Editing a nanobody against ApaG

The target is the bacterial Co2+/Mg2+ efflux protein ApaG: MNNVEIISNIIYLENQSDPSLPLHMFSYNIEIENKLDDSIQLLNRHWEITDGNGVMNIVNGKGVVGLQPIIEQNEKFSYSSFCPIPTEFGIMNGWYEMKTSSGMSFKANIPTINLFTPTSKKN

The starting nanobody (VHH), numbered sequentially along the chain: DVQLVESGGGLVQAGGSLGLSCAASGTIRSINIMGWYRQAPGKQREMVATSIGGTDTNYADSAKGRFTISRDNAKNTVYLQMNSLKPEDTAVYYCNYQVYRGYYYGDDYWGQGTQVTVSS

Here is the predicted structure of the unmutated complex.
Amino acid sequence: MNNVEIISNIIYLENQSDPSLPLHMFSYNIEIENKLDDSIQLLNRHWEITDGNGVMNIVNGKGVVGLQPIIEQNEKFSYSSFCPIPTEFGIMNGWYEMKTSSGMSFKANIPTINLFTPTSKKN
Amino acid sequence: DVQLVESGGGLVQAGGSLGLSCAASGTIRSINIMGWYRQAPGKQREMVATSIGGTDTNYADSAKGRFTISRDNAKNTVYLQMNSLKPEDTAVYYCNYQVYRGYYYGDDYWGQGTQVTVSS
Repeated sequence: MNNVEIISNIIYLENQSDPSLPLHMFSYNIEIENKLDDSIQLLNRHWEITDGNGVMNIVNGKGVVGLQPIIEQNEKFSYSSFCPIPTEFGIMNGWYEMKTSSGMSFKANIPTINLFTPTSKKN
Repeated sequence: DVQLVESGGGLVQAGGSLGLSCAASGTIRSINIMGWYRQAPGKQREMVATSIGGTDTNYADSAKGRFTISRDNAKNTVYLQMNSLKPEDTAVYYCNYQVYRGYYYGDDYWGQGTQVTVSS
């Protein structure tokens, strides 16, 4: 678990957002590095997305970006995707369900992603 | 459904340039991500560049300063201009299309890929 390193980067998409709807669109880039001594396959994703009204939405899906990548020892897999929320603030928590080539299943936790529009940044 | 057709791949000498294109057809949505991924022999598919809504871009570190993603929304086409090519850029390049259909709903589409070979 701790030998699967996950880094995220988040961008607010002002031109793809419409506060009047409301819709606030973010893109995120995820980089996954396998430092285990076995290959791993990303099987499923789980996201818990909490908006500024305290409403949590759960996303469960097969793979990421339509793939279930196999990540060899010391290799990386990266992808970009988007996350809409109806508020100017939100939080993404989640994990990937992984399986080693030896057959062990585990969860690779994703560090919490904070979603802030430019106007909602802390004072 | 969406279909993606990549073109522009080929053989090029190291230091050269090559332009890829990917035309999307079918049910096109205004909020989308189009991007390029590549898969070298014996490696997993990796992100090269993404174009988010036509105004924001992300690049892999290996692509920064050498590759430029752009799009023509009227033609639903995304491009990858590759300059200063190196043998390690040899890969099959895949077009990716992600579409937003509503909160937490969307689809992912992949092209069949175009081969880029950079010779020394």

All structures and effects on binding here are a model's best guesses, computed rather than measured.

Trial 1. Y104F, in CDR3, is predicted to be harmless. Phe104 sits against the target's Ile49, Asn57 and Val59 just as the tyrosine does, so in this pose the hydroxyl seems to add little. Elsewhere, the binder's Thr55 loses its hydrogen bond to the target's Asn15. With nothing gained, the starting design remains the parent sequence.

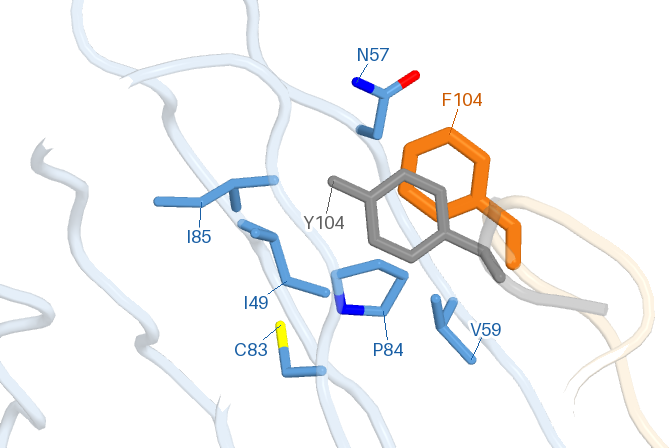
Y104F, with the old side chain in gray, the new one in orange and target residues, including Ile49, Asn57 and Val59, in blue. The close-ups each come from a single predicted structure, whose polar contacts are dashed; the description keeps to bonds found in a majority of the models.

Trial 2. With D108E, also in CDR3, the modelled interface deteriorates sharply. The longer glutamate keeps the aspartate's charge and its contact with the target's Val65, and even adds a hydrogen bond to the backbone of Gly66. These contacts do not explain the drop, and Asp108 stays.

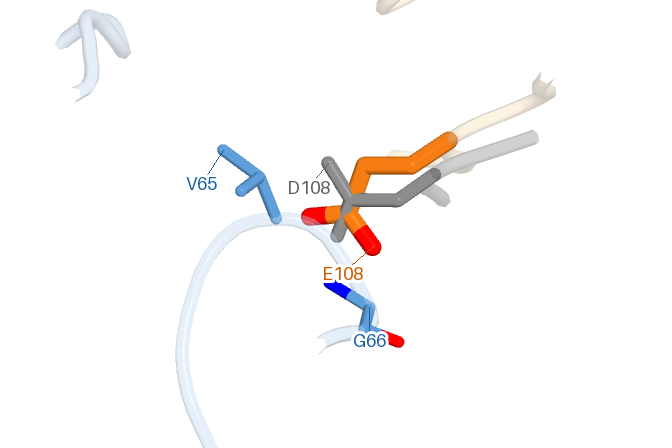
D108E beside the target's Val65 and Gly66.

Trial 3. T55S/Q98Y is expected to hurt badly, and the model can no longer place the binder with confidence. In the parent sequence, Gln98 of CDR3 hydrogen-bonds to the target's Ser81 and the backbone of Ser80, while Thr55 of CDR2 bonds to Asn15. A bulky ring may not fit where the slim amide does, though neither edit is tested alone. Both are dropped.

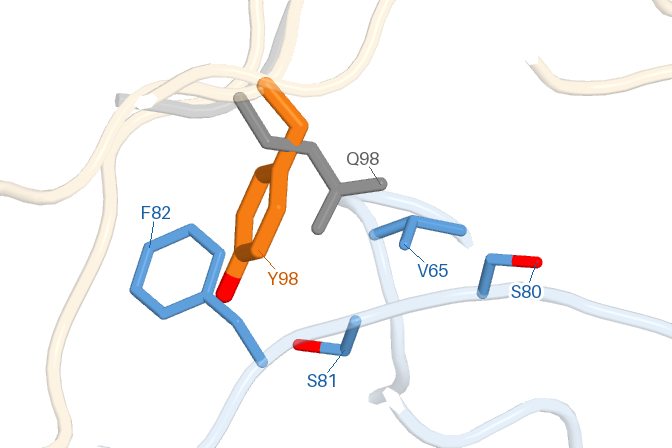
Q98Y with the target's Val65, Ser80, Ser81 and Phe82.

Trial 4. D56Y/Y100V/G106V is predicted to be helpful. In CDR2, position 56 trades the target's Leu13 for Ile11. In CDR3, the smaller Val100 gives up Leu23 and Met25 but keeps Phe82 and Pro84, and Val106 reaches Phe82 where glycine had no steady contact. The binder's Tyr104 gains a hydrogen bond to the target's Asp51 and a backbone-to-backbone one with Pro84, while Tyr103 exchanges Pro84 for packing against Pro22. The Tyr37 contact with the target's Tyr79 and the Thr55 bond to Asn15 are lost. CDR3 seems to settle into a better fit, but no single edit can take the credit. All three enter the parent sequence.

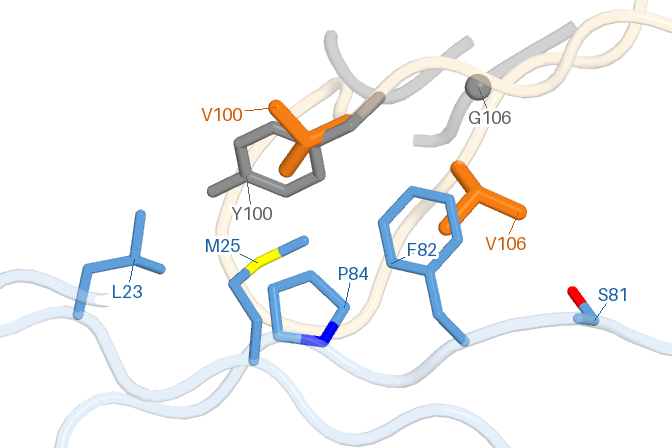
Y100V/G106V near the target's Leu23, Met25, Phe82 and Pro84.

Trial 5. Y104W/Y105F is expected to give a weaker binder. Trp104 still touches the target's Ile49 and Asn57, but loses Ile85, Pro86 and the tyrosine's hydrogen bonds to Asp51, Asn57 and Pro84. Phe105 lets go of Val59. The binder's Asp61 also comes close to the target's Glu31, a like charge. The lost polar contacts are a plausible cause, and both tyrosines stay.

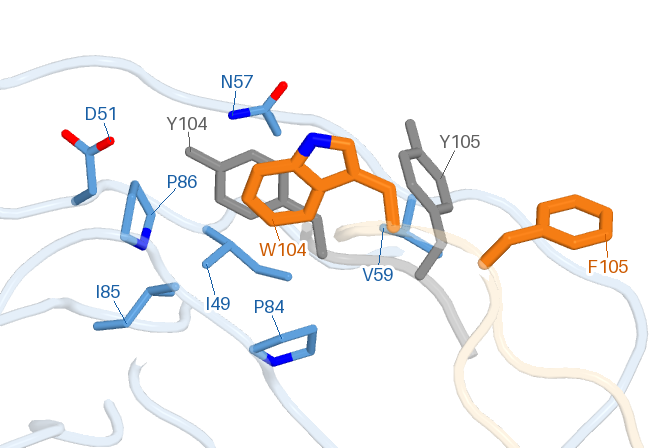
Y104W/Y105F among the target's Ile49, Asp51, Asn57, Val59 and Pro84.

Trial 6. T55N/Y56V/Y104L scores far below the parent sequence. Little changes at the CDR2 positions, where Asn55 only grazes the target's Asn15 and Val56 keeps Ile11. Leu104, however, retains only packing against Asn57, and neighbouring Tyr103 loses its hold on the target's Pro22. Leucine has neither the reach nor the hydroxyl of tyrosine, which makes it the likeliest suspect in this discarded set.

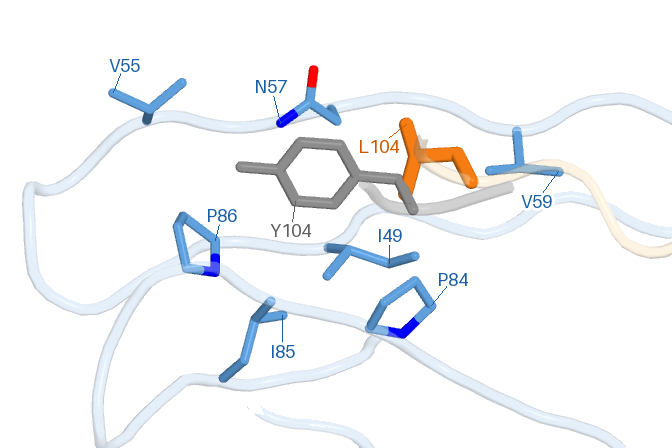
Y104L with the target's Ile49, Asn57, Pro84, Ile85 and Pro86.

Trial 7. T55H is predicted to be harmful. The histidine rests against the target's Asn15, which the threonine now hardly reaches. That extra contact gives no clue to the loss, and Thr55 is retained.

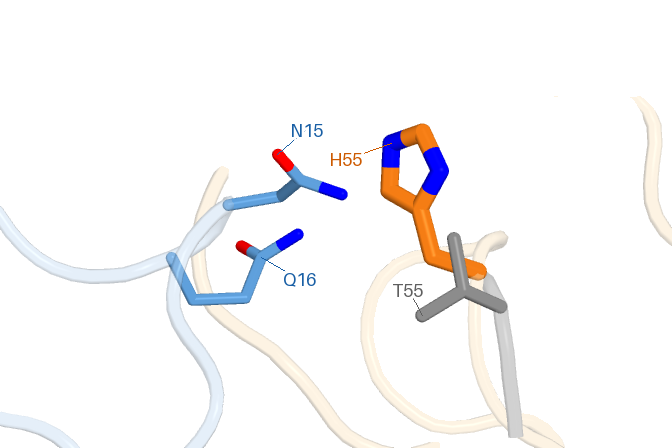
T55H next to the target's Asn15 and Gln16.

Trial 8. The modelled interface deteriorates greatly with I31M/V106I. In CDR1, Ile31 only brushes the target's Gln16, whereas Met31 spreads across Leu13, Gln16, Met25 and Phe82. Ile106 keeps the valine's contact with Phe82. The binder's Asn58 gains a hydrogen bond to the target's Ser80, and Tyr104 slips off Pro86. Two larger side chains might crowd Phe82, but the contacts offer no clear explanation. Neither edit is kept.

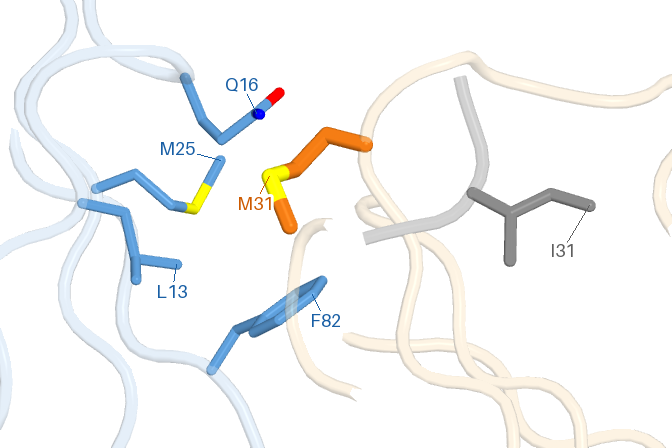
I31M with the target's Leu13, Gln16, Met25 and Phe82.

Trial 9. N32G/V100F/Y103L is expected to hurt. In CDR1, Gly32 bonds to the target's Gln16 through its backbone but lacks the asparagine's packing against Gln16, Met25 and Phe82. Phe100 adds Met25. Leu103 has no steady contact, where the tyrosine lay across Pro22, Leu23, Ile85 and Pro86 and bonded to the Pro22 backbone. Next door, Tyr104 loses its bonds to Asp51 and Pro84. The tip of CDR3 appears to loosen, and the set is dropped.

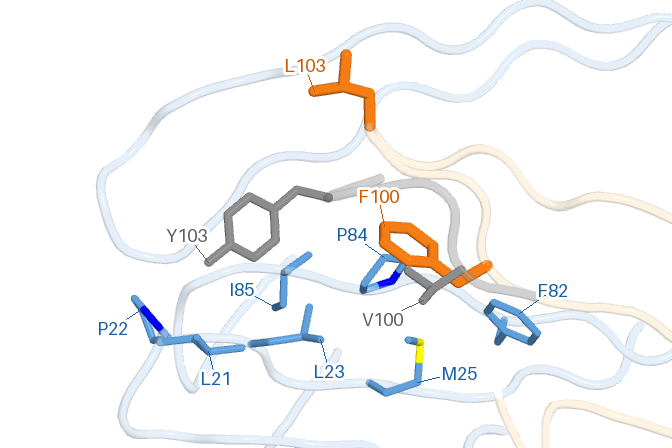
V100F/Y103L near the target's Pro22, Leu23, Met25, Phe82 and Pro84.

Trial 10. I33M, in CDR1, is expected to make a much stronger binder. Methionine covers the same target strand residues as isoleucine, Ser80, Ser81 and Phe82. Around it, the binder's Met47 gains contact with the target's Tyr79, and Ile52 with Gln16. A flexible, unbranched side chain probably lies more comfortably against this strand and lets its neighbours close in. Met33 joins the parent sequence.

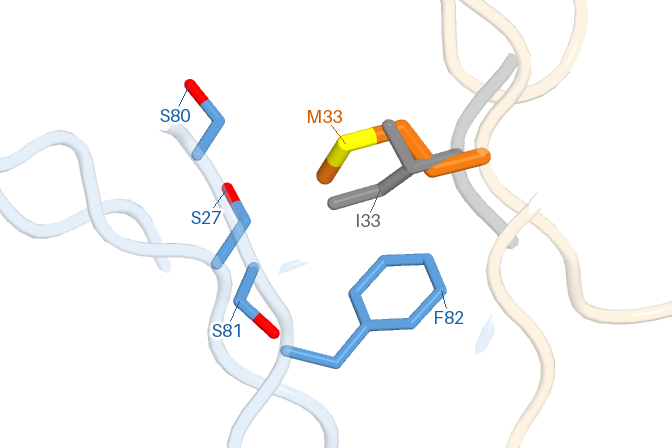
I33M against the target's Ser80, Ser81 and Phe82.

Trial 11. M33Y/N58H is predicted to be very harmful. Tyr33 keeps the target's Ser80 and Phe82 but misses Ser81, and the binder's Met47 comes away from Tyr79. In CDR2, His58 merely skims the target's Asn29, to which the asparagine made a hydrogen bond. A rigid ring at 33 or the missing bond could be responsible, and both edits are discarded.

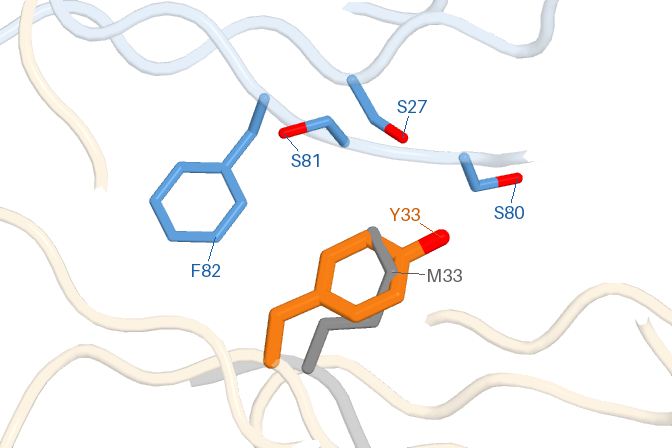
M33Y with the target's Ser27, Ser80, Ser81 and Phe82.

Trial 12. Y56T/Y103H scores below the parent sequence. Thr56 touches the target's Leu13 in place of Ile11. His103 preserves the hydrogen bond to the Pro22 backbone and the contacts with Ile85 and Pro86, but no longer packs against Pro22 or Leu23. The smaller, more polar ring may cover this nonpolar patch too poorly. A new bond from the binder's Asp108 to the target's Gly66 backbone does not make up the difference, and both tyrosines remain.

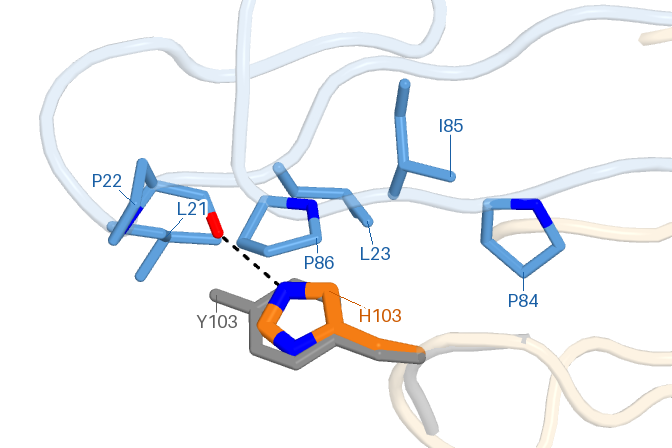
Y103H among the target's Pro22, Leu23, Ile85 and Pro86.

Trial 13. With I52N/Y105L, the modelled interface deteriorates. Asn52 in CDR2 hydrogen-bonds to the target's Gln16 but abandons Leu13 and Phe82. Leu105 leaves Val59 and only just reaches Pro84. The binder's Tyr56 picks up a bond to the target's Ser27, while Met33 loses Ser81. The new hydrogen bonds apparently do not repay the lost hydrophobic packing, so the parent sequence is unchanged.

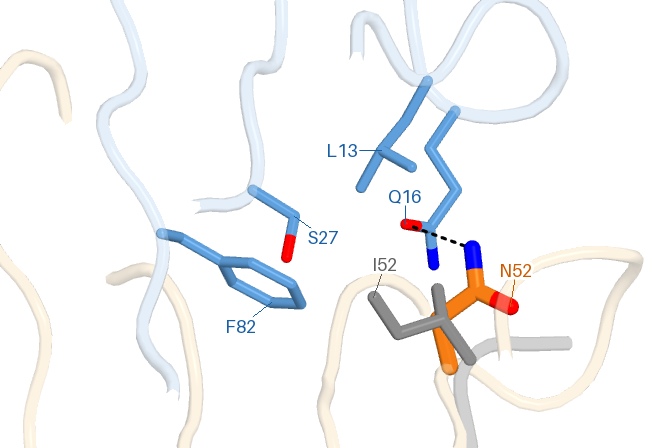
I52N beside the target's Leu13, Gln16, Ser27 and Phe82.

Trial 14. M33I/Y105L is expected to give a far weaker binder. Ile33 still meets the target's Ser80, Ser81 and Phe82, but the two contacts that arrived with methionine vanish: Met47 with the target's Tyr79, and Ile52 with its Gln16. Leu105 again leaves Val59. This mirrors trial 10 and supports methionine at 33, although the leucine may share the blame. Neither edit is carried forward.

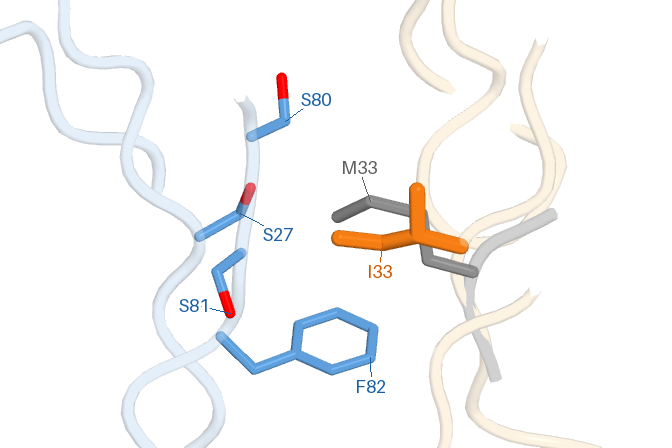
M33I with the target's Ser80, Ser81 and Phe82.

Trial 15. I52V/V99S is expected to help. Val52 holds the same target residues as isoleucine, Leu13, Gln16 and Phe82, with one carbon fewer. Position 99 in CDR3 has no steady target contact before or after. The binder's framework Tyr37 regains a hydrogen bond to the target's Ser80 backbone, and Tyr56 now packs against Gln16. A smaller hydrophobic residue may let CDR2 sit closer, though Ser99 could equally act through loop shape. Both go into the parent sequence.

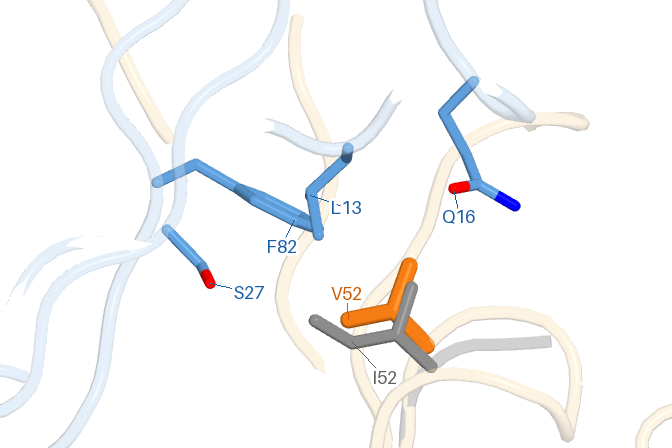
I52V against the target's Leu13, Gln16 and Phe82.

Trial 16. Y103F/Y105M is predicted to be harmful. Phe103 keeps the target's Leu23, Ile85 and Pro86 and adds Pro84, but loses Pro22 and the hydrogen bond to its backbone. Met105 has no steady contact, whereas the tyrosine packed against Val59 and bonded to the Ile58 backbone. Between them, Tyr104 loses its bonds to the target's Asp51 and Pro84. The three tyrosines seem to support one another, and they all stay.

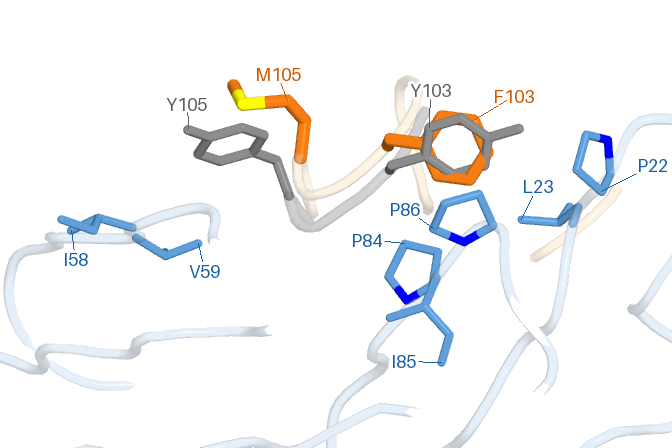
Y103F/Y105M with the target's Pro22, Leu23, Ile58, Val59 and Pro84.

Trial 17. V106T is predicted to be harmless. Threonine has nearly the shape of valine and touches the target's Phe82 as before, suggesting that this spot tolerates some polarity in a small side chain. With no clear gain, the parent sequence keeps Val106.

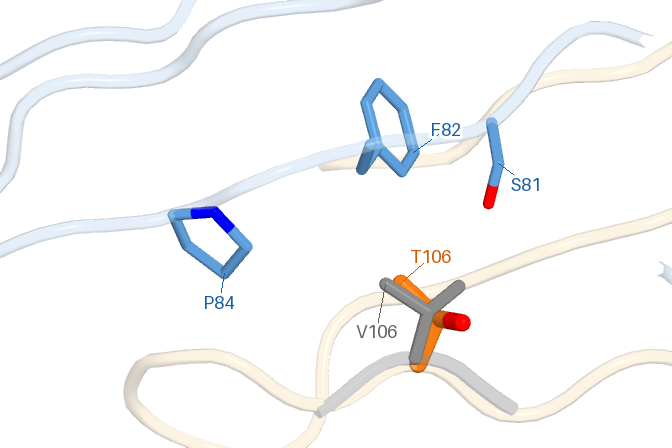
V106T near the target's Ser81, Phe82 and Pro84.

Trial 18. G102L/Y104N scores below the parent sequence. Leu102 finds no steady contact, where the glycine brushed the target's Pro84. Asn104 only grazes Asn57 and Val59, giving up the tyrosine's packing and hydrogen bonds, and Tyr103 stops packing against the target's Pro22 and Leu23. Asparagine is probably too short to stand in for the ring, and losing glycine may also strain the loop. Both edits are dropped.

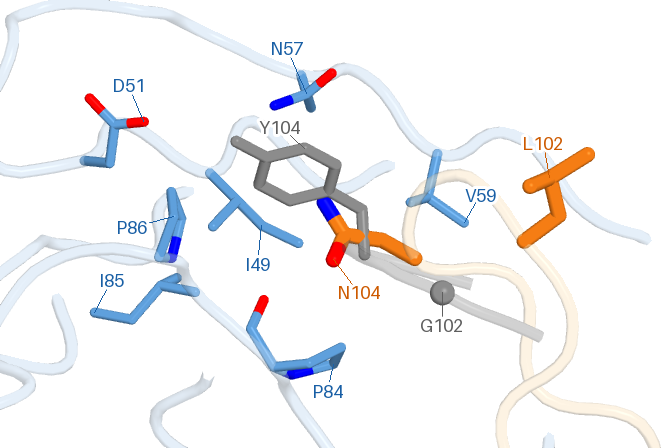
G102L/Y104N with the target's Ile49, Asp51, Asn57, Val59 and Pro84.

The best design overall is the one from trial 15, carrying I33M/I52V/D56Y/V99S/Y100V/G106V. It has a confidently modelled interface and is expected to be a much stronger binder than the starting design.

Final sequence: DVQLVESGGGLVQAGGSLGLSCAASGTIRSINMMGWYRQAPGKQREMVATSVGGTYTNYADSAKGRFTISRDNAKNTVYLQMNSLKPEDTAVYYCNYQSVRGYYYVDDYWGQGTQVTVSS

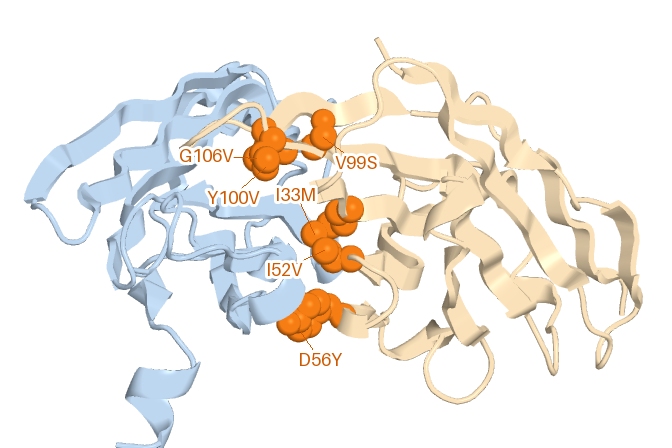
The final complex, with the target in pale blue, the binder in pale orange and the side chains that differ from the start as orange spheres.

For this target, the predictions favor a close fit along its strand from Tyr79 to Phe82. The binder supplies flexible methionine at 33, the clearest single gain, and hydrogen bonds from Gln98 and Tyr37. Compact side chains suit the area around the target's Phe82: valine at 52 and 100, and valine or threonine at 106. Nearby, the binder's Tyr56 ends up along the target's Leu13 to Gln16, and Asn58 bonds to Asn29. The framework residues Gln44, Arg45 and Trp110, with Asp108, hold parts of the loop from the target's Val65 to Ile70.

The predictions also favor three tyrosines in CDR3, each combining ring packing with hydrogen bonding. Tyr103 covers the target's Pro22, Leu23, Ile85 and Pro86, Tyr104 reaches Ile49, Asp51, Asn57 and Pro84, and Tyr105 meets Ile58 and Val59. Phenylalanine at 104 is tolerated in the starting pose, before the bond to Asp51 forms, but every later design replacing any of the three scores lower.

The predictions argue against glutamate at 108 and histidine at 55. With less certainty, since these edits come in combinations, they also disfavor tyrosine at 33 or 98, asparagine at 52, and enlarging 31 and 106 together. Extra contacts alone are a poor guide here, as several designs add them and are still predicted to bind more weakly.